Scientist: The target is mitochondrial methylmalonyl-CoA epimerase: MFSAVRRLATVPAGAPWALGKLNHVAVAVPSLEKSVALYRDVLKANVSEPQALPEHGVTTVFVNLGDTKIELLEELGDKSPIAKFMEKNPSGGMHHICMEVSDIKAAMQQVKDNGIRTLTPEPKIGAHGKPVVFLHPKDCNGVLVELEEE

The starting minibinder is: SDEEIDEGLAKMSEKEYEHFKEMFEDFVEENGGKQDRESLKKYAQDFLEDFYFASRNLYIFAQAILQKLN

Predicted structure:
């Protein structure tokens, strides 16, 4: 007797998009070197090499955690997008979460239709080469939510 | 610079400008709704500080408001 061992989760017929994985949790830090030492040497994590992204005003390291990652962010340059956050949080902290979506324009329309504001009217290419959009944090319990297209 | 702000504002699409304008108007209402010059300056500065990371054009928009109010 053969029966289904598991049912594959399916997107309902006619669904224009699906929410995917938690792509990363971004953590802004005052010293990337010290934070890398915590994750790599104390917690024994798999960490990437630092990547300077001067056009985006940060240097990044990924702490790989299987299906997701922590993105460590250090300020780079005078006009870093995390500068105000670091001023308010000099010891660092969680900056944003990023979730994947299968179709970012469809996801944007869905959130708008339900009264959730976006910070930009159109997606833009993010630091890692994918279309992204941020949701308004006041509509997300004070959490800065980034949507990134797969 | 004032010249960069003016040039950026002129190049901004109407769709994008209207989006940021609506977003700022909502911000003003959410924070007290006062319309005097000093209150609007404070709202514009707070708006800039909260959201400038979102895009270069949002930064341009917010700076243009401050430029007009100063």
């Amino acid at each position: 007797m053969f029966s289904a061992v598991r049912r594959l989760a399916t997107v309902p017929a006619g669904a224009p998009w699906a929410l995917g994985k938690l792509n990363h949790v971004a953590v802004a830090v005052p010293s990337l070197e010290k934070s890398v030492a915590l994750y790599r040497d104390v917690l024994k994590a798999n960490v990437s090499e630092p990547q300077a992204l001067p056009e985006h005003g940060v240097t990044t390291v990924f702490v790989n955690l299987g299906d997701t990652k922590i993105e460590l962010l250090e300020e780079l340059g005078d006009k870093s997008p995390i500068a105000k956050f670091m001023e308010k949080n000099p010891s660092g902290g969680m900056h944003h979460i990023c979730m994947e979506v299968s179709d970012i324009k469809a996801a944007m329309q869905q959130v708008k239709d339900n009264g959730i504001r976006t910070l930009t009217p159109e997606p833009k290419i993010g630091a890692h080469g994918k279309p992204v959009v941020f949701l308004h944090p006041k509509d997300c319990n004070g959490v800065l939510v980034e949507l990134e297209e797969e | 610079s004032d010249e960069e702000i003016d040039e950026g504002l002129a190049k901004m699409s109407e769709k994008e400008y209207e989006h940021f304008k609506e977003m700022f108007e909502d911000f003003v209402e959410e924070n007290g709704g006062k319309q005097d010059r000093e209150s609007l300056k404070k709202y514009a500065q707070d708006f800039l500080e909260d959201f400038y990371f979102a895009s270069r054009n949002l930064y341009i928009f917010a700076q243009a408001i401050l430029q007009k109010l100063n």

All structures and binding effects here are model predictions, not experimental results.

What does the binder mutation Met23→Tyr do?

Colleague: Met23, in helix 2, rests against target Leu119. The mutation is predicted to destabilize the complex. No reliable pose emerges, but the rigid ring may fit poorly where flexible methionine sits.

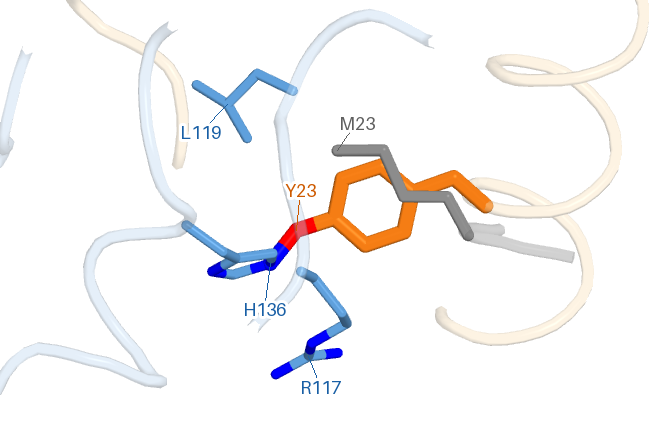
Met23→Tyr near target Arg117, Leu119 and His136, with the old side chain gray, the new one orange and target residues blue. The close-ups each come from a single predicted structure, whose polar contacts are dashed; the text counts only contacts that most of the models share.

Scientist: And Ala54→Gly, in helix 3?

Colleague: Ala54 also touches target Leu119. This mutant is less likely to bind, by the model. Its placement is uncertain; losing the methyl group probably costs both packing and helix stability.

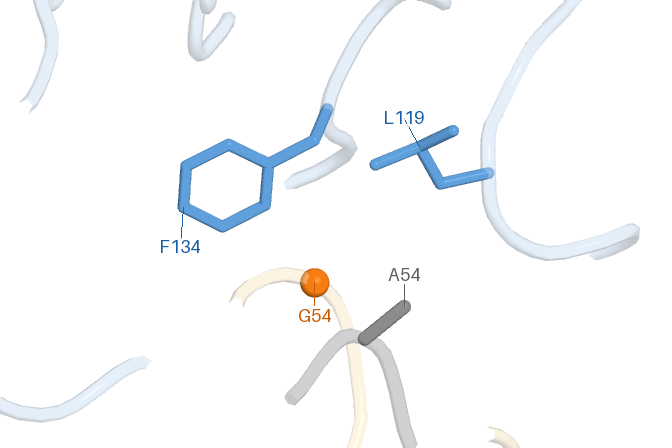
Ala54→Gly with target Leu119 and Phe134.

Scientist: What about Ala54→Leu, at that same contact?

Colleague: It is predicted to destabilize the complex severely. There is no dependable structure, but together these mutants suggest a space that suits a methyl group and little more.

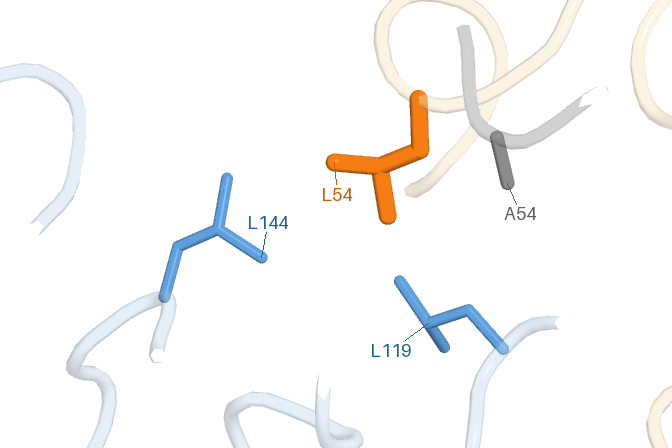
Ala54→Leu with target Leu119 and Leu144.

Scientist: How does Tyr52→Ala fare?

Colleague: Tyr52, in helix 3, hydrogen-bonds to the target's Ser80 backbone and lies against its Pro81 and Lys84. The mutation is predicted to stabilize the complex, so this mutant becomes the parent for further changes. Ala52 only grazes Pro81, while binder Phe53 trades target Leu119 and Leu144 for Leu73, Ile82 and His95. Removing one ring may let its neighbor settle better.

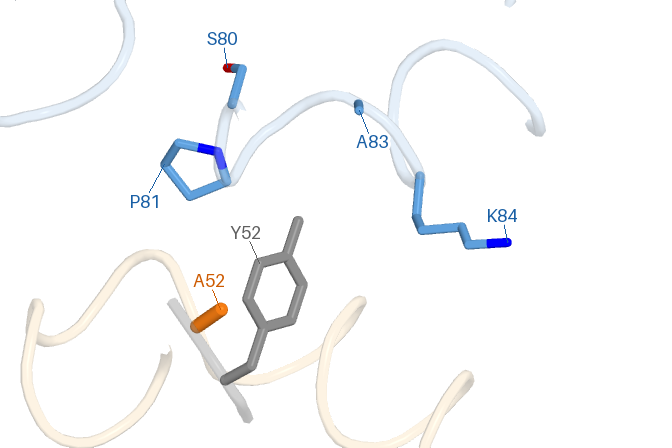
Tyr52→Ala with target Ser80, Pro81, Ala83 and Lys84.

Scientist: What happens with His19→Ile?

Colleague: His19, in helix 2, hydrogen-bonds to the target's Thr118 backbone and touches its Thr120 and Pro121. By the model, the mutant is far less likely to bind. Its pose is unresolved, but isoleucine's side chain cannot make that hydrogen bond, a plausible cause.

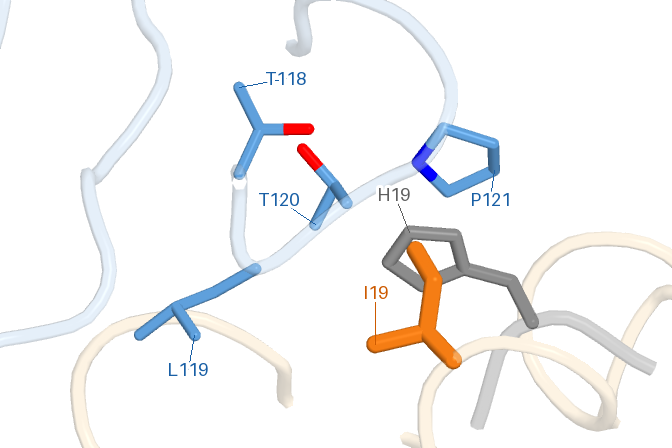
His19→Ile with target Thr118, Leu119, Thr120 and Pro121.

Scientist: And Glu30→Trp, farther along that helix?

Colleague: Glu30 forms a salt bridge with target Arg117. The change is predicted to destabilize the complex greatly. Trp30 leans on target Lys138 and binder Glu49 picks up target Phe85, but these contacts apparently cannot replace the charge pair.

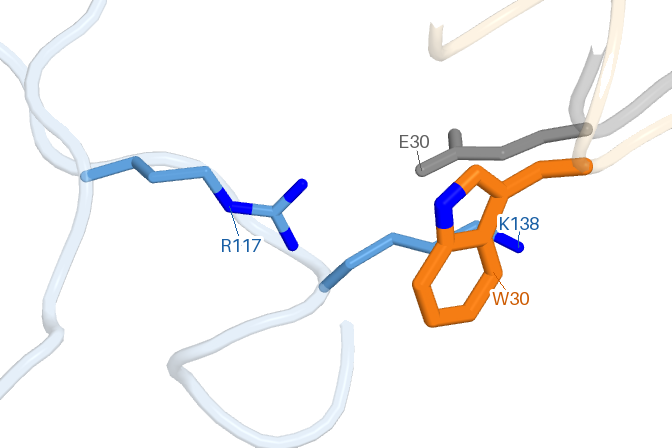
Glu30→Trp with target Arg117 and Lys138.

Scientist: What does Leu58→Val do?

Colleague: Leu58 reaches target Leu119 from helix 4. The model makes this mutant less likely to bind. The shorter valine hardly reaches Leu119, which may loosen nearby packing: binder Phe53 loses target Leu73, and binder Ala54 loses target Phe134. Binder Glu49 also switches its salt bridge from target Lys88 to Lys84.

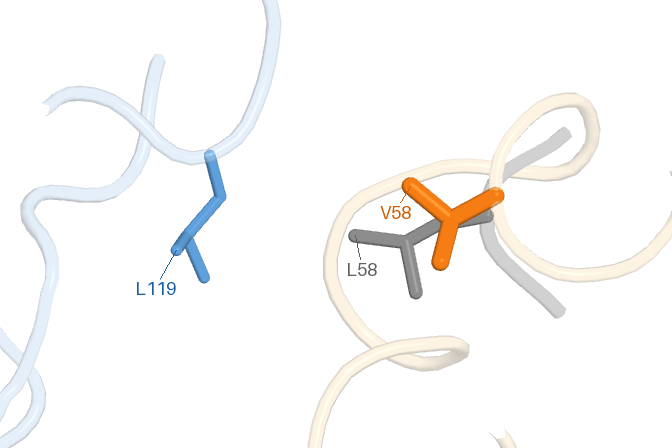
Leu58→Val with target Leu119.

Scientist: How about Gln45→Glu together with Phe53→Tyr?

Colleague: Both sit in helix 3. Gln45 has no lasting target contact, while Phe53 nestles among target Leu73, Pro81, Ile82, His95, His96 and Phe134. The pair is predicted to stabilize the complex and joins Ala52 in the parent. Tyr53 keeps the same neighbors, Glu45 meets target Lys84, and binder Ala52 settles against target Pro81. An acid near lysine may help, as may a hydroxyl near histidines, but their contributions cannot be separated.

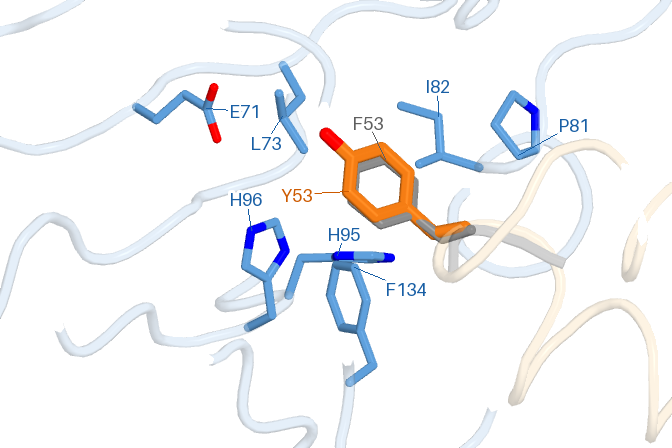
Phe53→Tyr with target Glu71, Leu73, Pro81, Ile82, His95, His96 and Phe134.

Scientist: What follows from Phe20→Gln?

Colleague: Phe20, in helix 2, lies against target Thr120. The mutant is much less likely to bind, by the model. Gln20 makes no persistent target contact, suggesting that a flexible, polar side chain cannot stand in for the broad nonpolar ring.

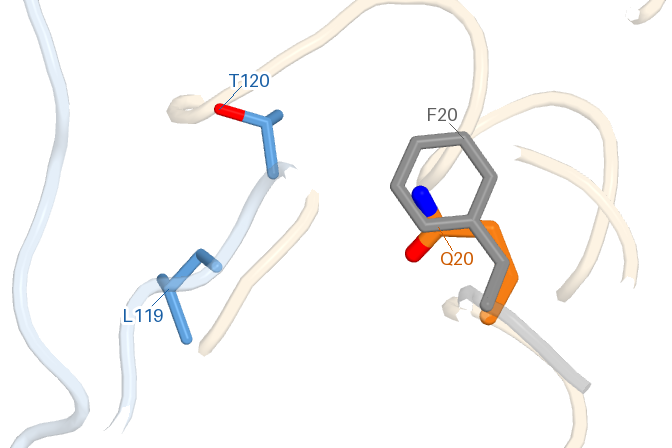
Phe20→Gln with target Leu119 and Thr120.

Scientist: And Tyr53→Glu?

Colleague: Tyr53 occupies the target pocket around Ile82, His95 and Phe134. Glutamate is predicted to destabilize the complex strongly. No trustworthy pose results, though replacing a ring with a charge among largely nonpolar neighbors is probably costly.

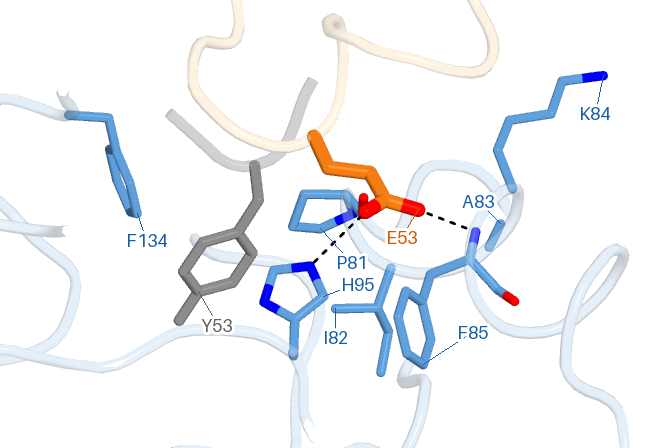
Tyr53→Glu with target Pro81, Ile82, Ala83, Lys84, Phe85, His95 and Phe134.

Scientist: What about Glu16→Phe?

Colleague: Glu16, in helix 2, touches target Pro121. By the model, binding becomes far less likely. The mutant cannot be placed reliably, and the original contact does not explain so large an effect.

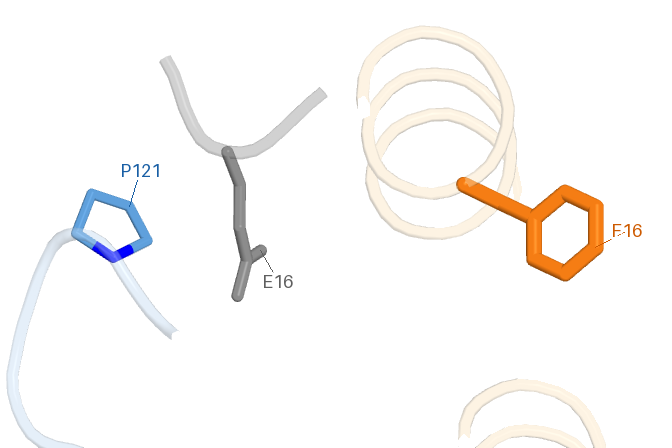
Glu16→Phe near target Pro121, with the mutant laid onto the parent's pose.

Scientist: What if Lys15→Ser comes with Ala54→Glu?

Colleague: Lys15, in helix 2, touches target Pro121 and forms a salt bridge with target Glu122. Ala54 sits against target Leu119 and Phe134. Together the mutations are predicted to destabilize the complex severely, leaving no clear pose. A lost charge pair, a buried acid or both could be responsible.

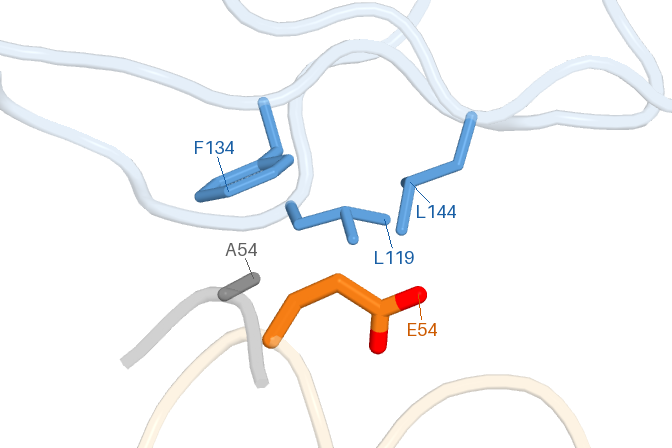
Ala54→Glu with target Leu119, Phe134 and Leu144.

Scientist: How does Tyr53→His compare with the parent?

Colleague: Tyrosine spans its pocket, from target Leu73 and Pro81 to Phe134. The mutant is far less likely to bind, by the model. His53 keeps target Ile82, His95, His96 and Phe134 but loses Leu73 and Pro81. The smaller, more polar ring seems to underfill the space.

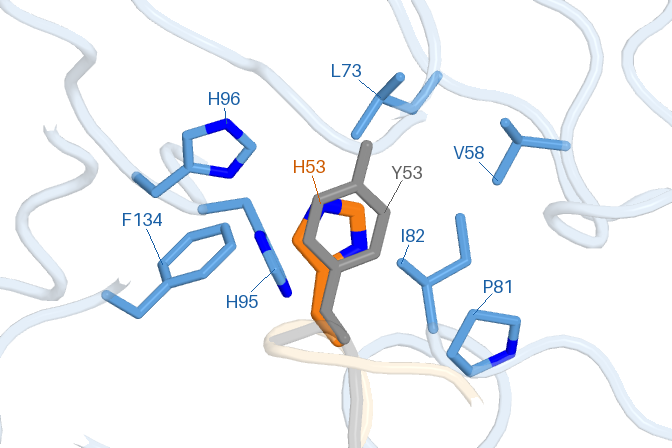
Tyr53→His with target Val58, Leu73, Pro81, Ile82, His95, His96 and Phe134.

Scientist: And His19→Val?

Colleague: This replaces the histidine bonded to the target's Thr118 backbone, and it is predicted to destabilize the complex greatly. Val19 touches target Leu119 and Pro121 without that bond, and binder Phe20 loses target Thr120. As with isoleucine, nonpolar bulk appears to be a poor substitute for the hydrogen-bonding ring.

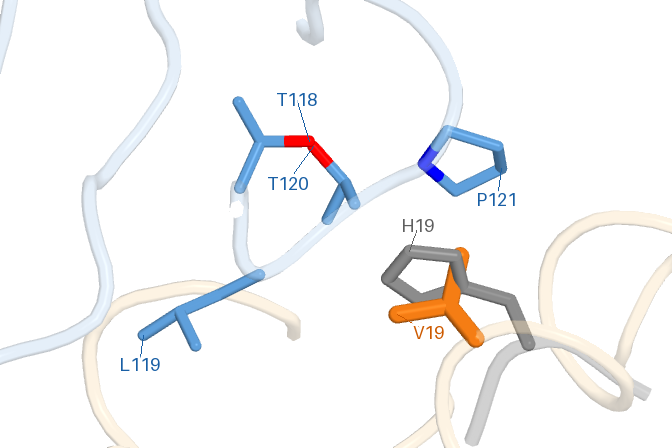
His19→Val with target Thr118, Leu119, Thr120 and Pro121.

Scientist: What does Ala54→Glu do alone?

Colleague: Ala54 faces target Leu119 and Phe134. With binder Lys15 intact, the mutant is still far less likely to bind, by the model, so this mutation suffices for a large loss. The pose is uncertain, but glutamate is probably too big, like leucine, and brings charge to a nonpolar patch.

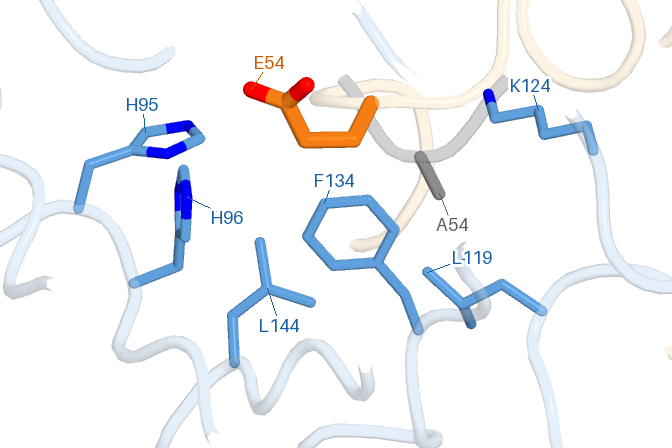
Ala54→Glu with target His95, His96, Leu119, Lys124, Phe134 and Leu144.

Scientist: What about Asp50→Ile?

Colleague: Asp50, in helix 3, has no consistent target contact. The mutation is predicted to stabilize the complex and is kept. Ile50 brushes target Pro137 and Leu144, and binder Arg56 gains a hydrogen bond to the target's Lys79 backbone. Removing a charge beside nonpolar residues may help; such light contacts alone hardly explain the gain.

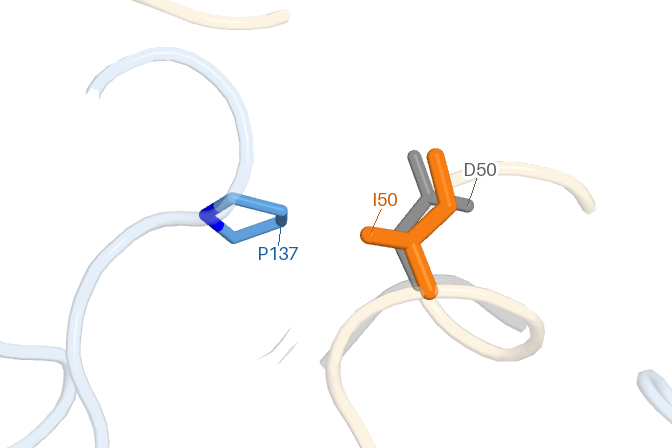
Asp50→Ile with target Pro137.

Scientist: Which design ranks highest overall?

Colleague: The one carrying Gln45→Glu, Asp50→Ile, Tyr52→Ala and Phe53→Tyr, which by the model is far more likely to bind than the start: SDEEIDEGLAKMSEKEYEHFKEMFEDFVEENGGKQDRESLKKYAEDFLEIFAYASRNLYIFAQAILQKLN

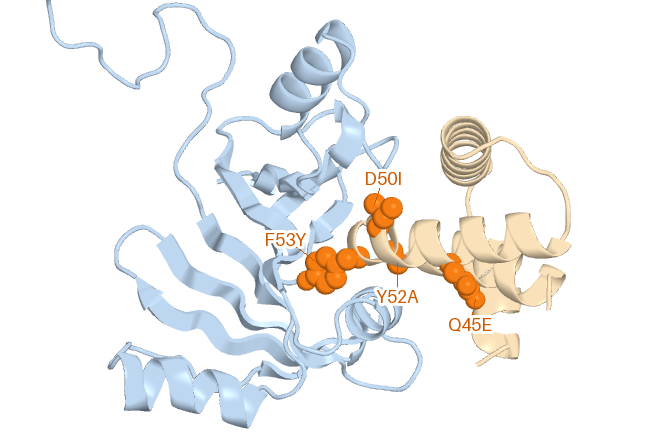
The whole final complex, with the target pale blue, the binder pale orange and side chains that differ from the start as orange spheres.

Scientist: So what does this target want from a binder?

Colleague: In helix 3, the predictions favor a large aromatic ring at position 53 for the target pocket around Ile82 and His95, flanked by alanines at 52 and 54, with nonpolar isoleucine at 50. Binder Met23, Phe51, Ala54 and Leu58 supply nonpolar packing around target Leu119. In helix 2, the predictions favor His19 for its hydrogen bond to the target backbone, Phe20 against target Thr120, and Glu16 by target Pro121.

Complementary charges complete the modelled interface: binder Lys15 with target Glu122, binder Glu30 with target Arg117, and binder Glu45, Asp46 and Glu49 with target Lys84 or Lys88. The predictions argue against glycine or larger side chains at 54, histidine or an acid at 53, aliphatic residues at 19, glutamine at 20, a shorter side chain at 58, and aromatic replacements at 16, 23 or 30.